# Reading an Antibody Interface on an Alpha/Beta Barrel Protein

The most distinctive feature of this site is a glutamate on a target helix, with an asparagine close by. It offers a binder both a negative charge and a partner for hydrogen bonds. Around it lie loops with greasy patches, a second helix carrying an aspartate and a lysine, and more positive charge than a careless design could ignore.

The target is a stress responsive alpha/beta barrel protein from Actinomycetes, and the sequence shown may be only one of its domains. The binder is an antibody Fv, made of a VH and a VL chain. All structures and binding outcomes here were computed by a model, not measured in a laboratory.

Target sequence: MTTVSLTTRNLTGTEAAEVTARDYRPGLVRHVVLFRFREGVDQAAQEQAEARFRALADAPRHDGAPYVVSIVAGPQTSPEDTDHVVDLGFIVTFASEGDRNYYVGQPVVTDPAYFCAAHDAYKAFVGPLLDDVIVFDLIDPADR

Starting binder: VH: QVQLVESGGGVVQPGGSLRLSCAASGFTFRSHDMHWVRQVPGKGLEWVAIILNYRNFKYYADSVQGRFTISRDNSKKTLFLRMNSLRAEDTAVYYCAKDRNWWRSLDYWGQGTLVTVSS VL: DIQMTQSPSTLSASVGDRVTITCRASQGISWYLAWYQQKPGKAPKLLIYKAILLQSGVPSRFSGSGSGTEFTLTITSLQPEDFATYYCQQYRILITFGQGTKVEIK

Predicted starting complex, target first:
């Protein structure tokens, strides 16, 4: 049963803690992120964007605890023609929707006490380098 | 082509209630966070509320919290704003707007519907 | 709440002029800023997002710059259709709009 009010008021601190708790809706979540860099972003900046993303695998919660299961990453290598041009891809694995919500932060929760500072800083760094981002989260029933 | 069409505006007495609708087309409605933004005629823009695609989580401006309810029906591709305990200062044109999600900018807006609260 | 303050409130200009509008945030908002154009009786139209990126279909005479707390919208050669009101918007924490800058014919 959800404890979050979905009617006329904003999320409380207690509700924010609940929806970002590591035991909130447990089970593997695959968070897929695809980047397209702006024209003119040099290779060094692209390499730093990838390296700093990979480093988020070690990002702690505010209490110092690890919570990211894994990050895999790499450039686009598909020979298939698609409508979306992307340069670099990441798959981030979490053990729960709560861990994923803690990572994502806004707009799920807006109070910095309840989201990942490392990922928030990363978004501020990488945002100006990108002209498109595709995010796709999935939960495989086989992982439940 | 993205389209957003608001309806349900009108004249209502103070303390009254009104429900606004926004019909959406031209994009995958269920995949986007959606907003209401209002504008008093001749004045600036004021954000009112957001509803997330994730579990319909909601946030409201302080001025409307407790009185307004944002909701959505993904099967009908429709956004709603139910307004209760209306006040004179709620008089405005109400716009629905589509969120880009990651970037939190409002890339498409409806034409607006006028709500007038007067005795 | 993060307050957004635009200047000037009103600006008189001629076709062909270079126009600069500024927006200041009450606290750091990184690059989480958008600019909108609104003509009388019409809905706002997104011009710039991520402080510097041009929305699809917006003429290249529009540009955005800045980060942190200070941001600028520039129109390099004002056209007749550019006489409108311009709003900045932060999205670092929810959403707040600036009060608007009206660009009028001189």
């Amino acid at each position: 049963m959800t404890t979050v009010s979905l009617t006329t008021r904003n999320l409380t601190g207690t509700e924010a803690a609940e929806v970002t708790a590591r035991d909130y809706r447990p089970g593997l979540v695959r968070h897929v992120v695809l980047f397209r860099f702006r024209e003119g972003v040099d290779q060094a900046a692209q390499e730093q964007a990838e390296a700093r993303f990979r480093a988020l695998a070690d990002a702690p919660r505010h209490d110092g605890a690890p919570y990211v299961v894994s990050i895999v990453a790499g450039p686009q290598t598909s020979p298939e023609d698609t409508d979306h041009v992307v340069d670099l891809g990441f798959i981030v694995t979490f053990a729960s929707e709560g861990d994923r919500n803690y990572y994502v932060g806004q707009p799920v929760v807006t109070d910095p006490a309840y989201f990942c500072a490392a990922h928030d800083a990363y978004k501020a760094f990488v945002g100006p380098l990108l002209d498109d981002v595709i995010v796709f989260d999935l939960i495989d029933p086989a992982d439940r | 082509q993205v389209q957003l069409v608001e309806s349900g505006g009108g004249v209502v007495q103070p303390g009254g209630s009104l429900r606004l609708s926004c019909a959406a087309s031209g994009f995958t409605f269920r995949s986007h966070d959606m907003h209401w933004v209002r504008q008093v005629p001749g004045k600036g823009l004021e954000w009112v509320a957001i509803i997330l695609n994730y579990r319909n989580f909601k946030y409201y401006a302080d001025s409307v919290q407790g009185r307004f309810t944002i909701s959505r029906d993904n099967s009908k591709k429709t956004l709603f704003l139910r307004m209760n305990s209306l006040r004179a200062e709620d008089t405005a044109v109400y716009y629905c707007a589509k969120d880009r999600n990651w970037w939190r900018s409002l890339d498409y807006w409806g034409q607006g519907t006028l709500v007038t609260v007067s005795s | 709440d993060i307050q957004m303050t635009q200047s000037p409130s009103t600006l008189s200009a001629s076709v062909g002029d270079r126009v600069t509008i500024t927006c200041r945030a009450s606290q750091g908002i990184s690059w989480y800023l958008a600019w909108y154009q609104q003509k009388p009786g019409k809905a706002p139209k997104l011009l710039i997002y991520k402080a510097i990126l041009l929305q699809s279909g917006v003429p290249s005479r529009f540009s955005g710059s800045g980060s942190g707390t200070e941001f600028t919208l520039t129109i390099t050669s004002l056209q007749p259709e550019d006489f409108a009101t311009y709003y900045c918007q932060q999205y670092r924490i929810l959403i707040t709009f600036g009060q608007g800058t009206k660009v009028e014919i001189k």

Residues are numbered sequentially along each chain. The glutamate is E97 and its neighbor is N101. In the starting model, VH Y54 hydrogen-bonded to both, while VH R55 reached target Y24. Other VH residues lined the target's T7 to L11 loop and the P107 to T110 stretch. On the VL side, W31 met the helix around K123 and A124, and R92 formed a salt bridge with D120.

## VH L52Y and VH R55M

This pair of CDR-H2 mutations was predicted to strongly destabilize the complex, so the baseline stayed as it was. L52 had packed against target P107 and V108, while R55 hydrogen-bonded to Y24 and lay against R25 despite their like charges. The model gave no dependable placement for the variant. One likely factor is that methionine cannot replace arginine's polar contact with Y24.

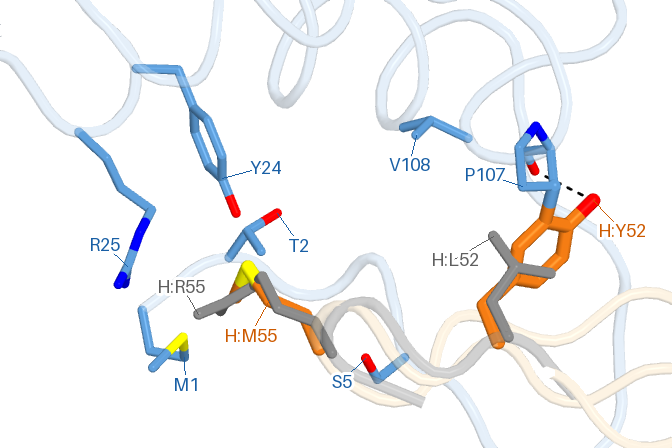
Close-up of VH R55M and L52Y near target Y24, R25, P107 and V108, with old side chains gray, new ones orange and target residues blue. Throughout, dashed lines are the polar contacts of just the one model drawn; the discussion ignores those that don't recur across predictions.

## VH L52F, VH Y54I and VL I52L

The complex was predicted to be strongly destabilized by these three mutations together, and none was kept. Y54, in CDR-H2, had hydrogen-bonded to target E97 and N101. Isoleucine has no polar side-chain group, which may explain part of the loss. VL I52, in CDR-L2, had only grazed R38. The new interface could not be modelled with confidence.

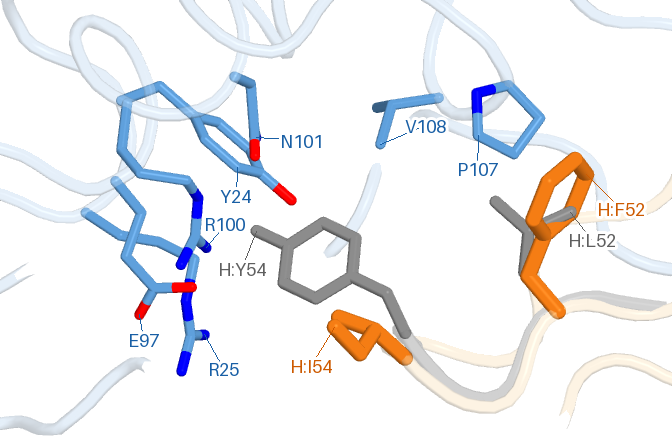
Close-up of VH Y54I and L52F, laid onto the earlier design's pose, near target E97, N101, P107 and V108.

## VH L52F and VH Y59L

Again the prediction was a strongly destabilized complex, and the baseline held. Y59, in CDR-H2, had packed on target N10, L11 and T110, and its side chain had hydrogen-bonded to the backbone of V108. Leucine can offer greasy contact but not that hydrogen bond, a plausible cost. L52F was present too, so the blame cannot be divided, and the variant's pose was unreliable.

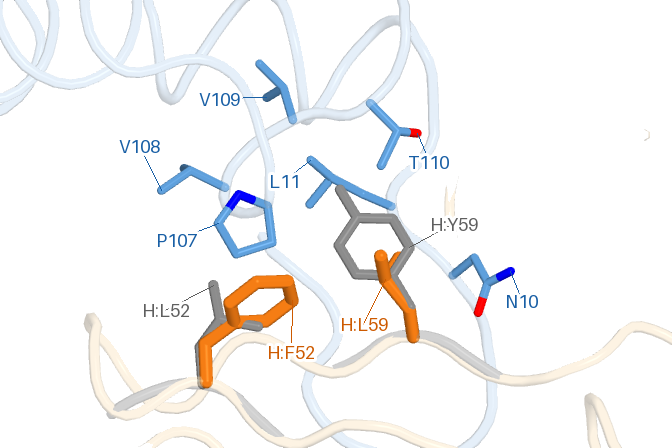
Close-up of VH Y59L and L52F, laid onto the earlier design's pose, near target N10, L11, V108 and T110.

## VH Y54H, VL I52F and VL I93A

This round's trio was predicted to strongly destabilize the complex and was dropped. Histidine can still form hydrogen bonds, so polarity alone may not be enough at position 54; tyrosine's larger aromatic side chain may matter as well. The two VL positions had made only slight contact, I52 with target R38 and I93, in CDR-L3, with Q106. No trustworthy pose showed what replaced them.

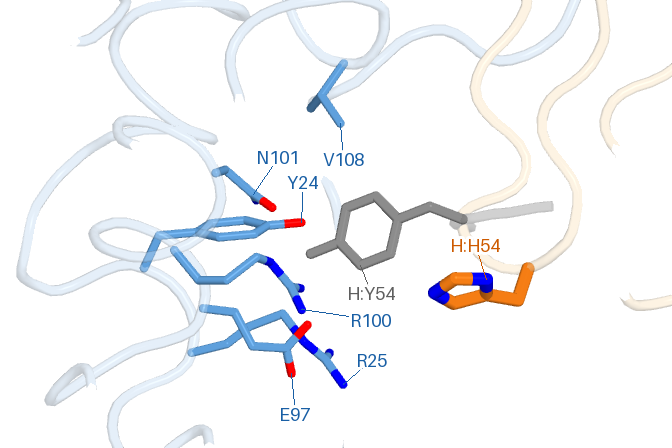
Close-up of VH Y54H, laid onto the earlier design's pose, near target Y24, E97, N101 and V108.

## VL Y32S and VL I52W

These mutations, in CDR-L1 and CDR-L2, were predicted to destabilize the complex strongly, leaving the baseline unchanged. Y32 had merely brushed target D120, K123 and A124, and I52 had brushed R38. Such light contacts do not explain so large a loss, and the variant's uncertain pose adds no answer.

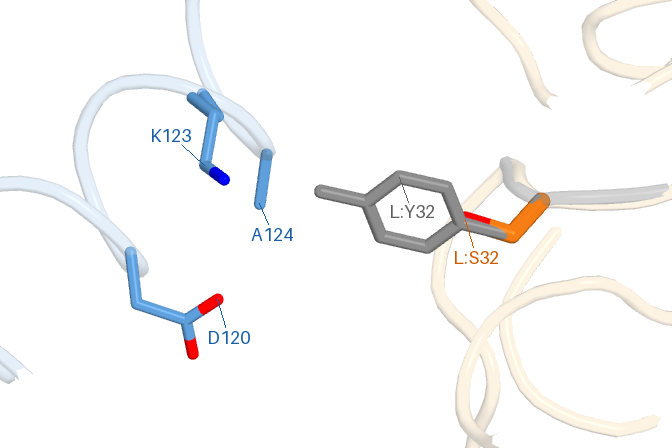
Close-up of VL Y32S, laid onto the earlier design's pose, near target D120, K123 and A124.

## VH K58V and VL I93N

Together these mutations were predicted to stabilize the complex, and both were carried into the baseline. K58, in CDR-H2, had lain loosely along the target loop from L6 to L11. Its valine replacement packed on T7. Removing a positive charge near target R9 may have helped. N93 made only light contact with Q106 and T110, so its share is unclear.

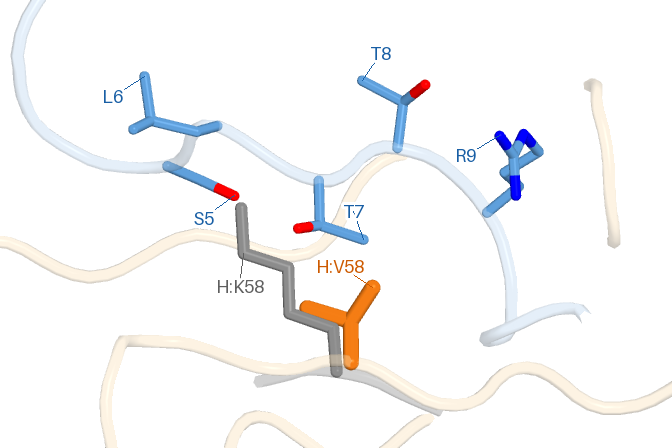
Close-up of VH K58V near target L6, T7, T8 and R9.

## VH Y54I and VL I52F

Against the new baseline, this pair was predicted to strongly destabilize the complex and was rejected. As before, isoleucine could not supply Y54's hydrogen bonds to target E97 and N101, a likely contributor. VL I52 still only skimmed R38. The model could not settle on a dependable interface, so the effect of phenylalanine there remains open.

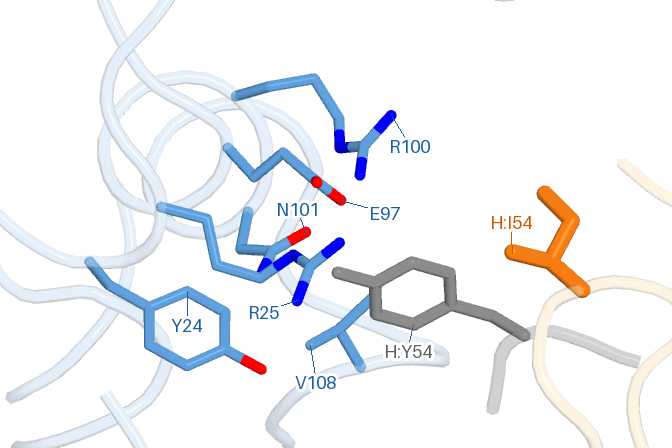
Close-up of VH Y54I near target Y24, E97, N101 and V108.

## VH Y59M and VL I52T

The prediction was strong destabilization, and neither mutation went forward. Like leucine, methionine offers bulk without a hydroxyl group, so it could not preserve Y59's side-chain hydrogen bond to the backbone of target V108. That probably hurt, though I52T changed at the same time and the variant's placement was uncertain.

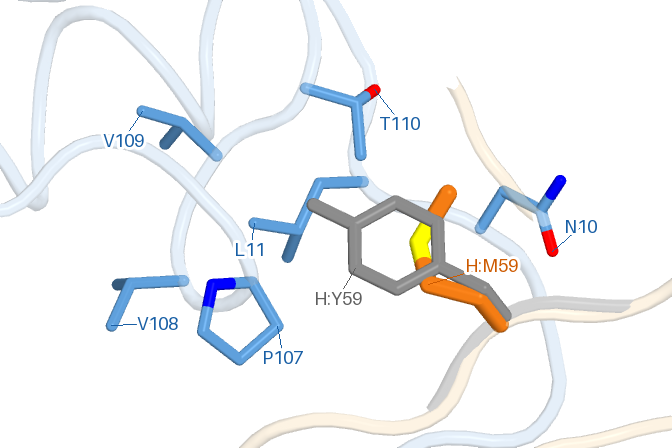
Close-up of VH Y59M, laid onto the earlier design's pose, near target N10, L11, V108 and T110.

## VH W103F and VL L53T

This combination was predicted to stabilize the complex, and both mutations joined the baseline. W103, in CDR-H3, had no lasting target contact in the baseline model; F103 packed on D131, D132 and V133. A smaller aromatic ring may suit this spot better. In CDR-L2, T53 gave up L53's packing on R38. Nearby, VH W102 gained contact with L130 but lost V135, and VL K50 lost a hydrogen bond to the backbone of G127.

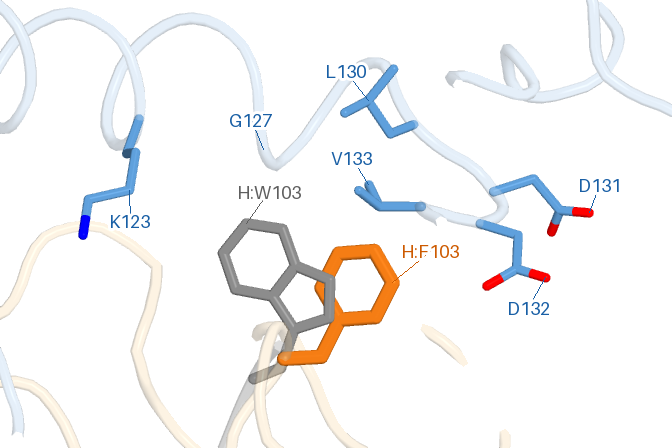
Close-up of VH W103F near target L130, D131, D132 and V133.

## VH W102N, VH R104H and VL Y32F

The three mutations were predicted to strongly destabilize the complex, so all were discarded. W102, in CDR-H3, had packed on target K123, L130 and V133, while R104 packed on P107. Asparagine is smaller and more polar than tryptophan, a probable poor match for L130 and V133. Without a reliable variant pose, the roles of R104H and Y32F stayed unresolved.

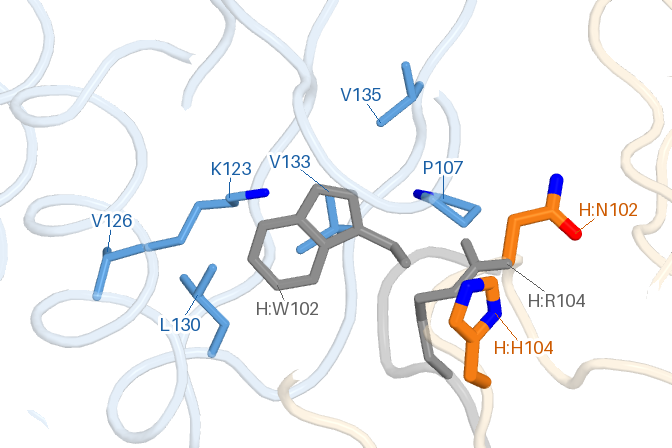
Close-up of VH W102N and R104H, laid onto the earlier design's pose, near target P107, K123, L130 and V133.

## VH R55S and VL Y32M

Here too the complex was predicted to be strongly destabilized, and the baseline survived. S55 barely met target T7, losing R55's hydrogen bond to Y24. Neighboring Y54 also lost its bonds to E97 and N101. M32 did pack on K123, but that gain did not make up the difference. Serine's much shorter side chain may be unable to hold arginine's place.

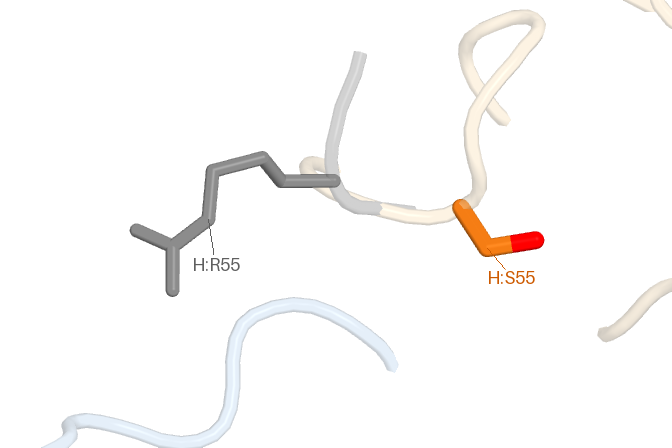
Close-up of VH R55S, with the old binder laid onto the new pose and no target residue close enough to be drawn.

## VH Y54D, VH R55G and VH F103Q

Strong destabilization was predicted for this set, and none of it was retained. The binder shifted, and all three new residues lacked lasting target contact. Gone were Y54's bonds to E97 and N101, R55's bond to Y24 and F103's packing on D131, D132 and V133. Aspartate's negative charge near E97 was probably unfavorable, but the other two changes may have contributed.

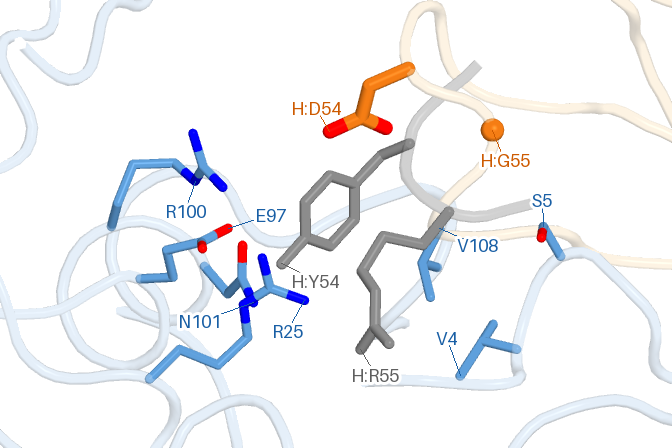
Close-up of VH Y54D and R55G near target R25, E97, N101 and V108.

## VL Y32L and VL L94Y

This VL pair was predicted to strongly destabilize the complex and was not adopted. L32 found no steady partner. In CDR-L3, Y94 kept the packing on target T110 but lost the backbone hydrogen bond L94 had made to Q106. VH L52 also lost its contact with V108, while VL I52 gained one with R38. These modest changes do not fully account for the size of the predicted loss.

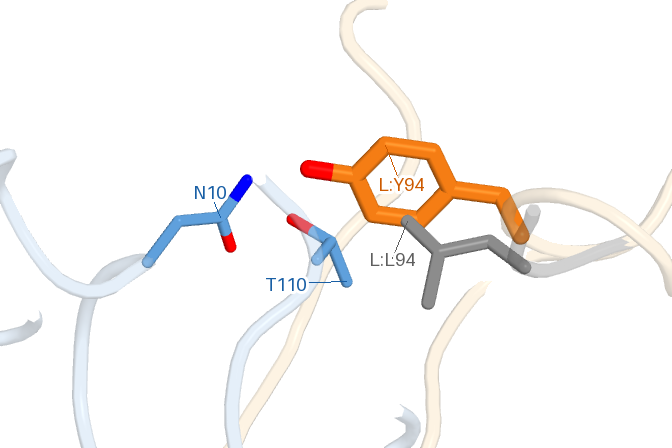
Close-up of VL L94Y near target N10 and T110.

## VH Y54Q, VH Y59S and VL R92S

The complex was predicted to be strongly destabilized, and the baseline remained in place. Q54 no longer bonded to target E97 or N101. S59 bonded to the backbone of P107 but lost Y59's packing on N10, L11 and T110. S92 kept a backbone hydrogen bond to Q106 but, being uncharged, could not keep the salt bridge with D120. The whole pose moved, so these losses cannot be weighed separately.

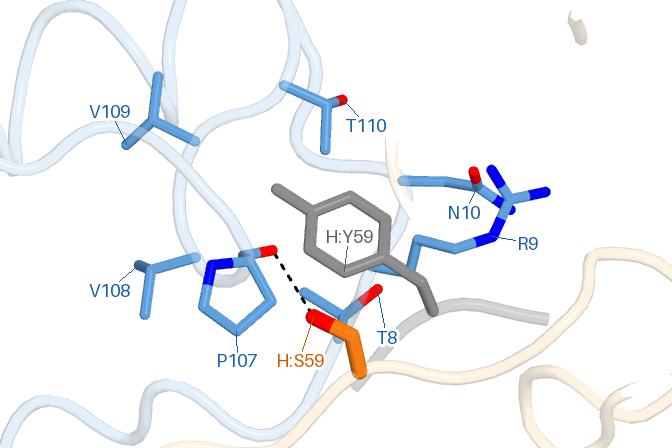
Close-up of VH Y59S near target N10, P107, V108 and T110.

## VH N56G, VH V58T and VL I52D

These mutations were predicted to stabilize the complex, and all three entered the baseline. In CDR-H2, G56 formed a backbone-to-backbone hydrogen bond with target R9. T58 made similar bonds with R9 and L11, while its side chain bonded to R9's backbone. D52, in CDR-L2, formed a salt bridge with R38, where isoleucine had no steady contact. Opposite charges make D52 a plausible contributor, but the three effects were not separated.

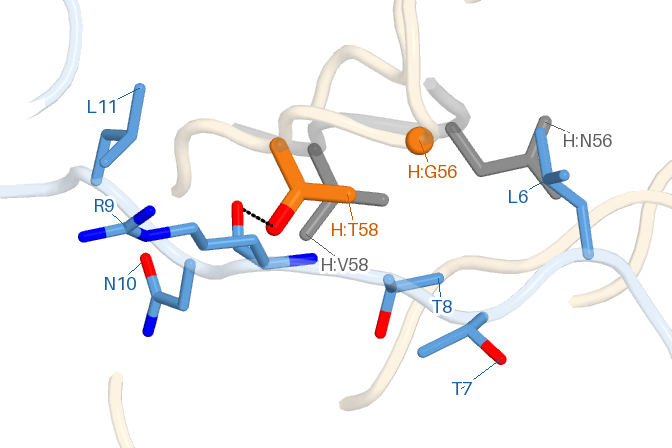
Close-up of VH V58T and N56G near target T7, T8, R9 and L11.

## VH G56L and VL W31F

This pair was predicted to strongly destabilize the complex, so G56 and W31 stayed. L56 packed on target V4 and S5 but lost the backbone pairing with R9. F31, in CDR-L1, still packed on A124, G127 and P128. It lost W31's side-chain hydrogen bonds to the backbones of K123 and A124, which phenylalanine cannot form. That may be part of the cost.

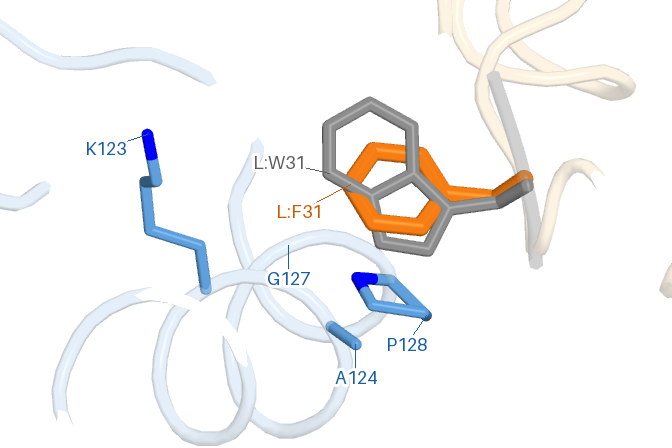
Close-up of VL W31F near target K123, A124, G127 and P128.

## VL W31Y and VL R92P

The prediction was again strong destabilization, with neither mutation carried forward. Proline has no charge with which to replace R92's salt bridge to target D120, a likely problem. W31Y kept an aromatic ring with a polar group, but no dependable pose showed whether it could recover tryptophan's contacts.

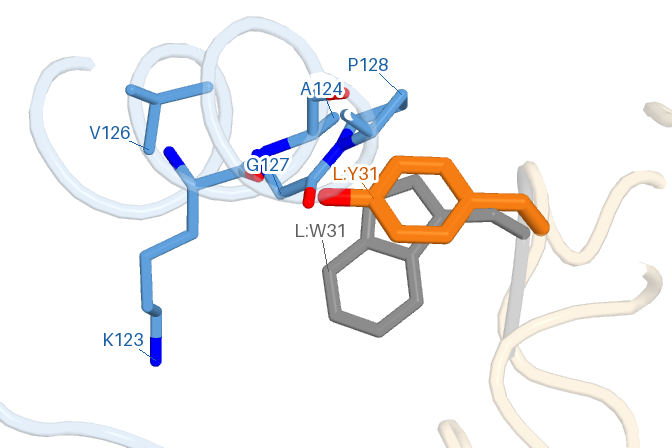
Close-up of VL W31Y, laid onto the earlier design's pose, near target K123, A124, G127 and P128.

## The final design

The best design was the baseline set by N56G, V58T and I52D. Against the start, it carried VH N56G, K58T and W103F, plus VL I52D, L53T and I93N. It was predicted to be strongly stabilized relative to the starting complex, with a confidently modelled interface.

Final binder: VH: QVQLVESGGGVVQPGGSLRLSCAASGFTFRSHDMHWVRQVPGKGLEWVAIILNYRGFTYYADSVQGRFTISRDNSKKTLFLRMNSLRAEDTAVYYCAKDRNWFRSLDYWGQGTLVTVSS VL: DIQMTQSPSTLSASVGDRVTITCRASQGISWYLAWYQQKPGKAPKLLIYKADTLQSGVPSRFSGSGSGTEFTLTITSLQPEDFATYYCQQYRNLITFGQGTKVEIK

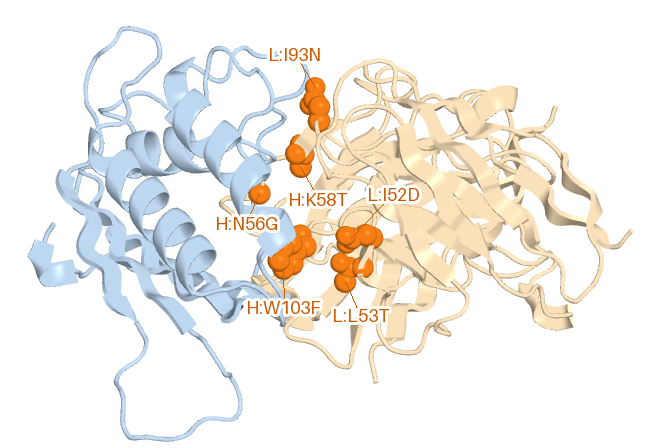
The whole final complex, with the target pale blue, the binder pale orange and the side chains that differ from the start shown as orange spheres.

## What this target wants from a binder

The predictions favor a CDR-H2 that combines polar reach with close backbone contact. Tyrosine at VH 54 suits E97 and N101; isoleucine, histidine, aspartate and glutamine all appeared in losing rounds. Arginine at 55 can reach Y24, and tyrosine at 59 combines packing with a hydrogen bond to V108's backbone. Leucine at 52 fits P107 and V108, while larger aromatic replacements fared poorly in combination. Along the T7 to L11 loop, the final model favors glycine at 56 and a small polar threonine at 58, rather than bulk or positive charge.

In CDR-H3, the predictions favor large, greasy aromatic residues at 102 and 103, near L130 and V133. On VL, they favor tryptophan at 31, positive charge at 92 facing D120, and negative charge at 52 facing R38. Asparagine at 93 bonded to Q106 in the final model, though its separate value is unknown. VL Y32 is best left alone for now: four replacements sat in losing rounds, yet its light contacts do not explain why.

The main things to avoid are negative charge beside E97, losing the charge that faces D120, and trading hydrogen-bonding side chains for purely greasy ones. Every round changed more than one residue, so these are patterns across combinations, not proven effects of single mutations.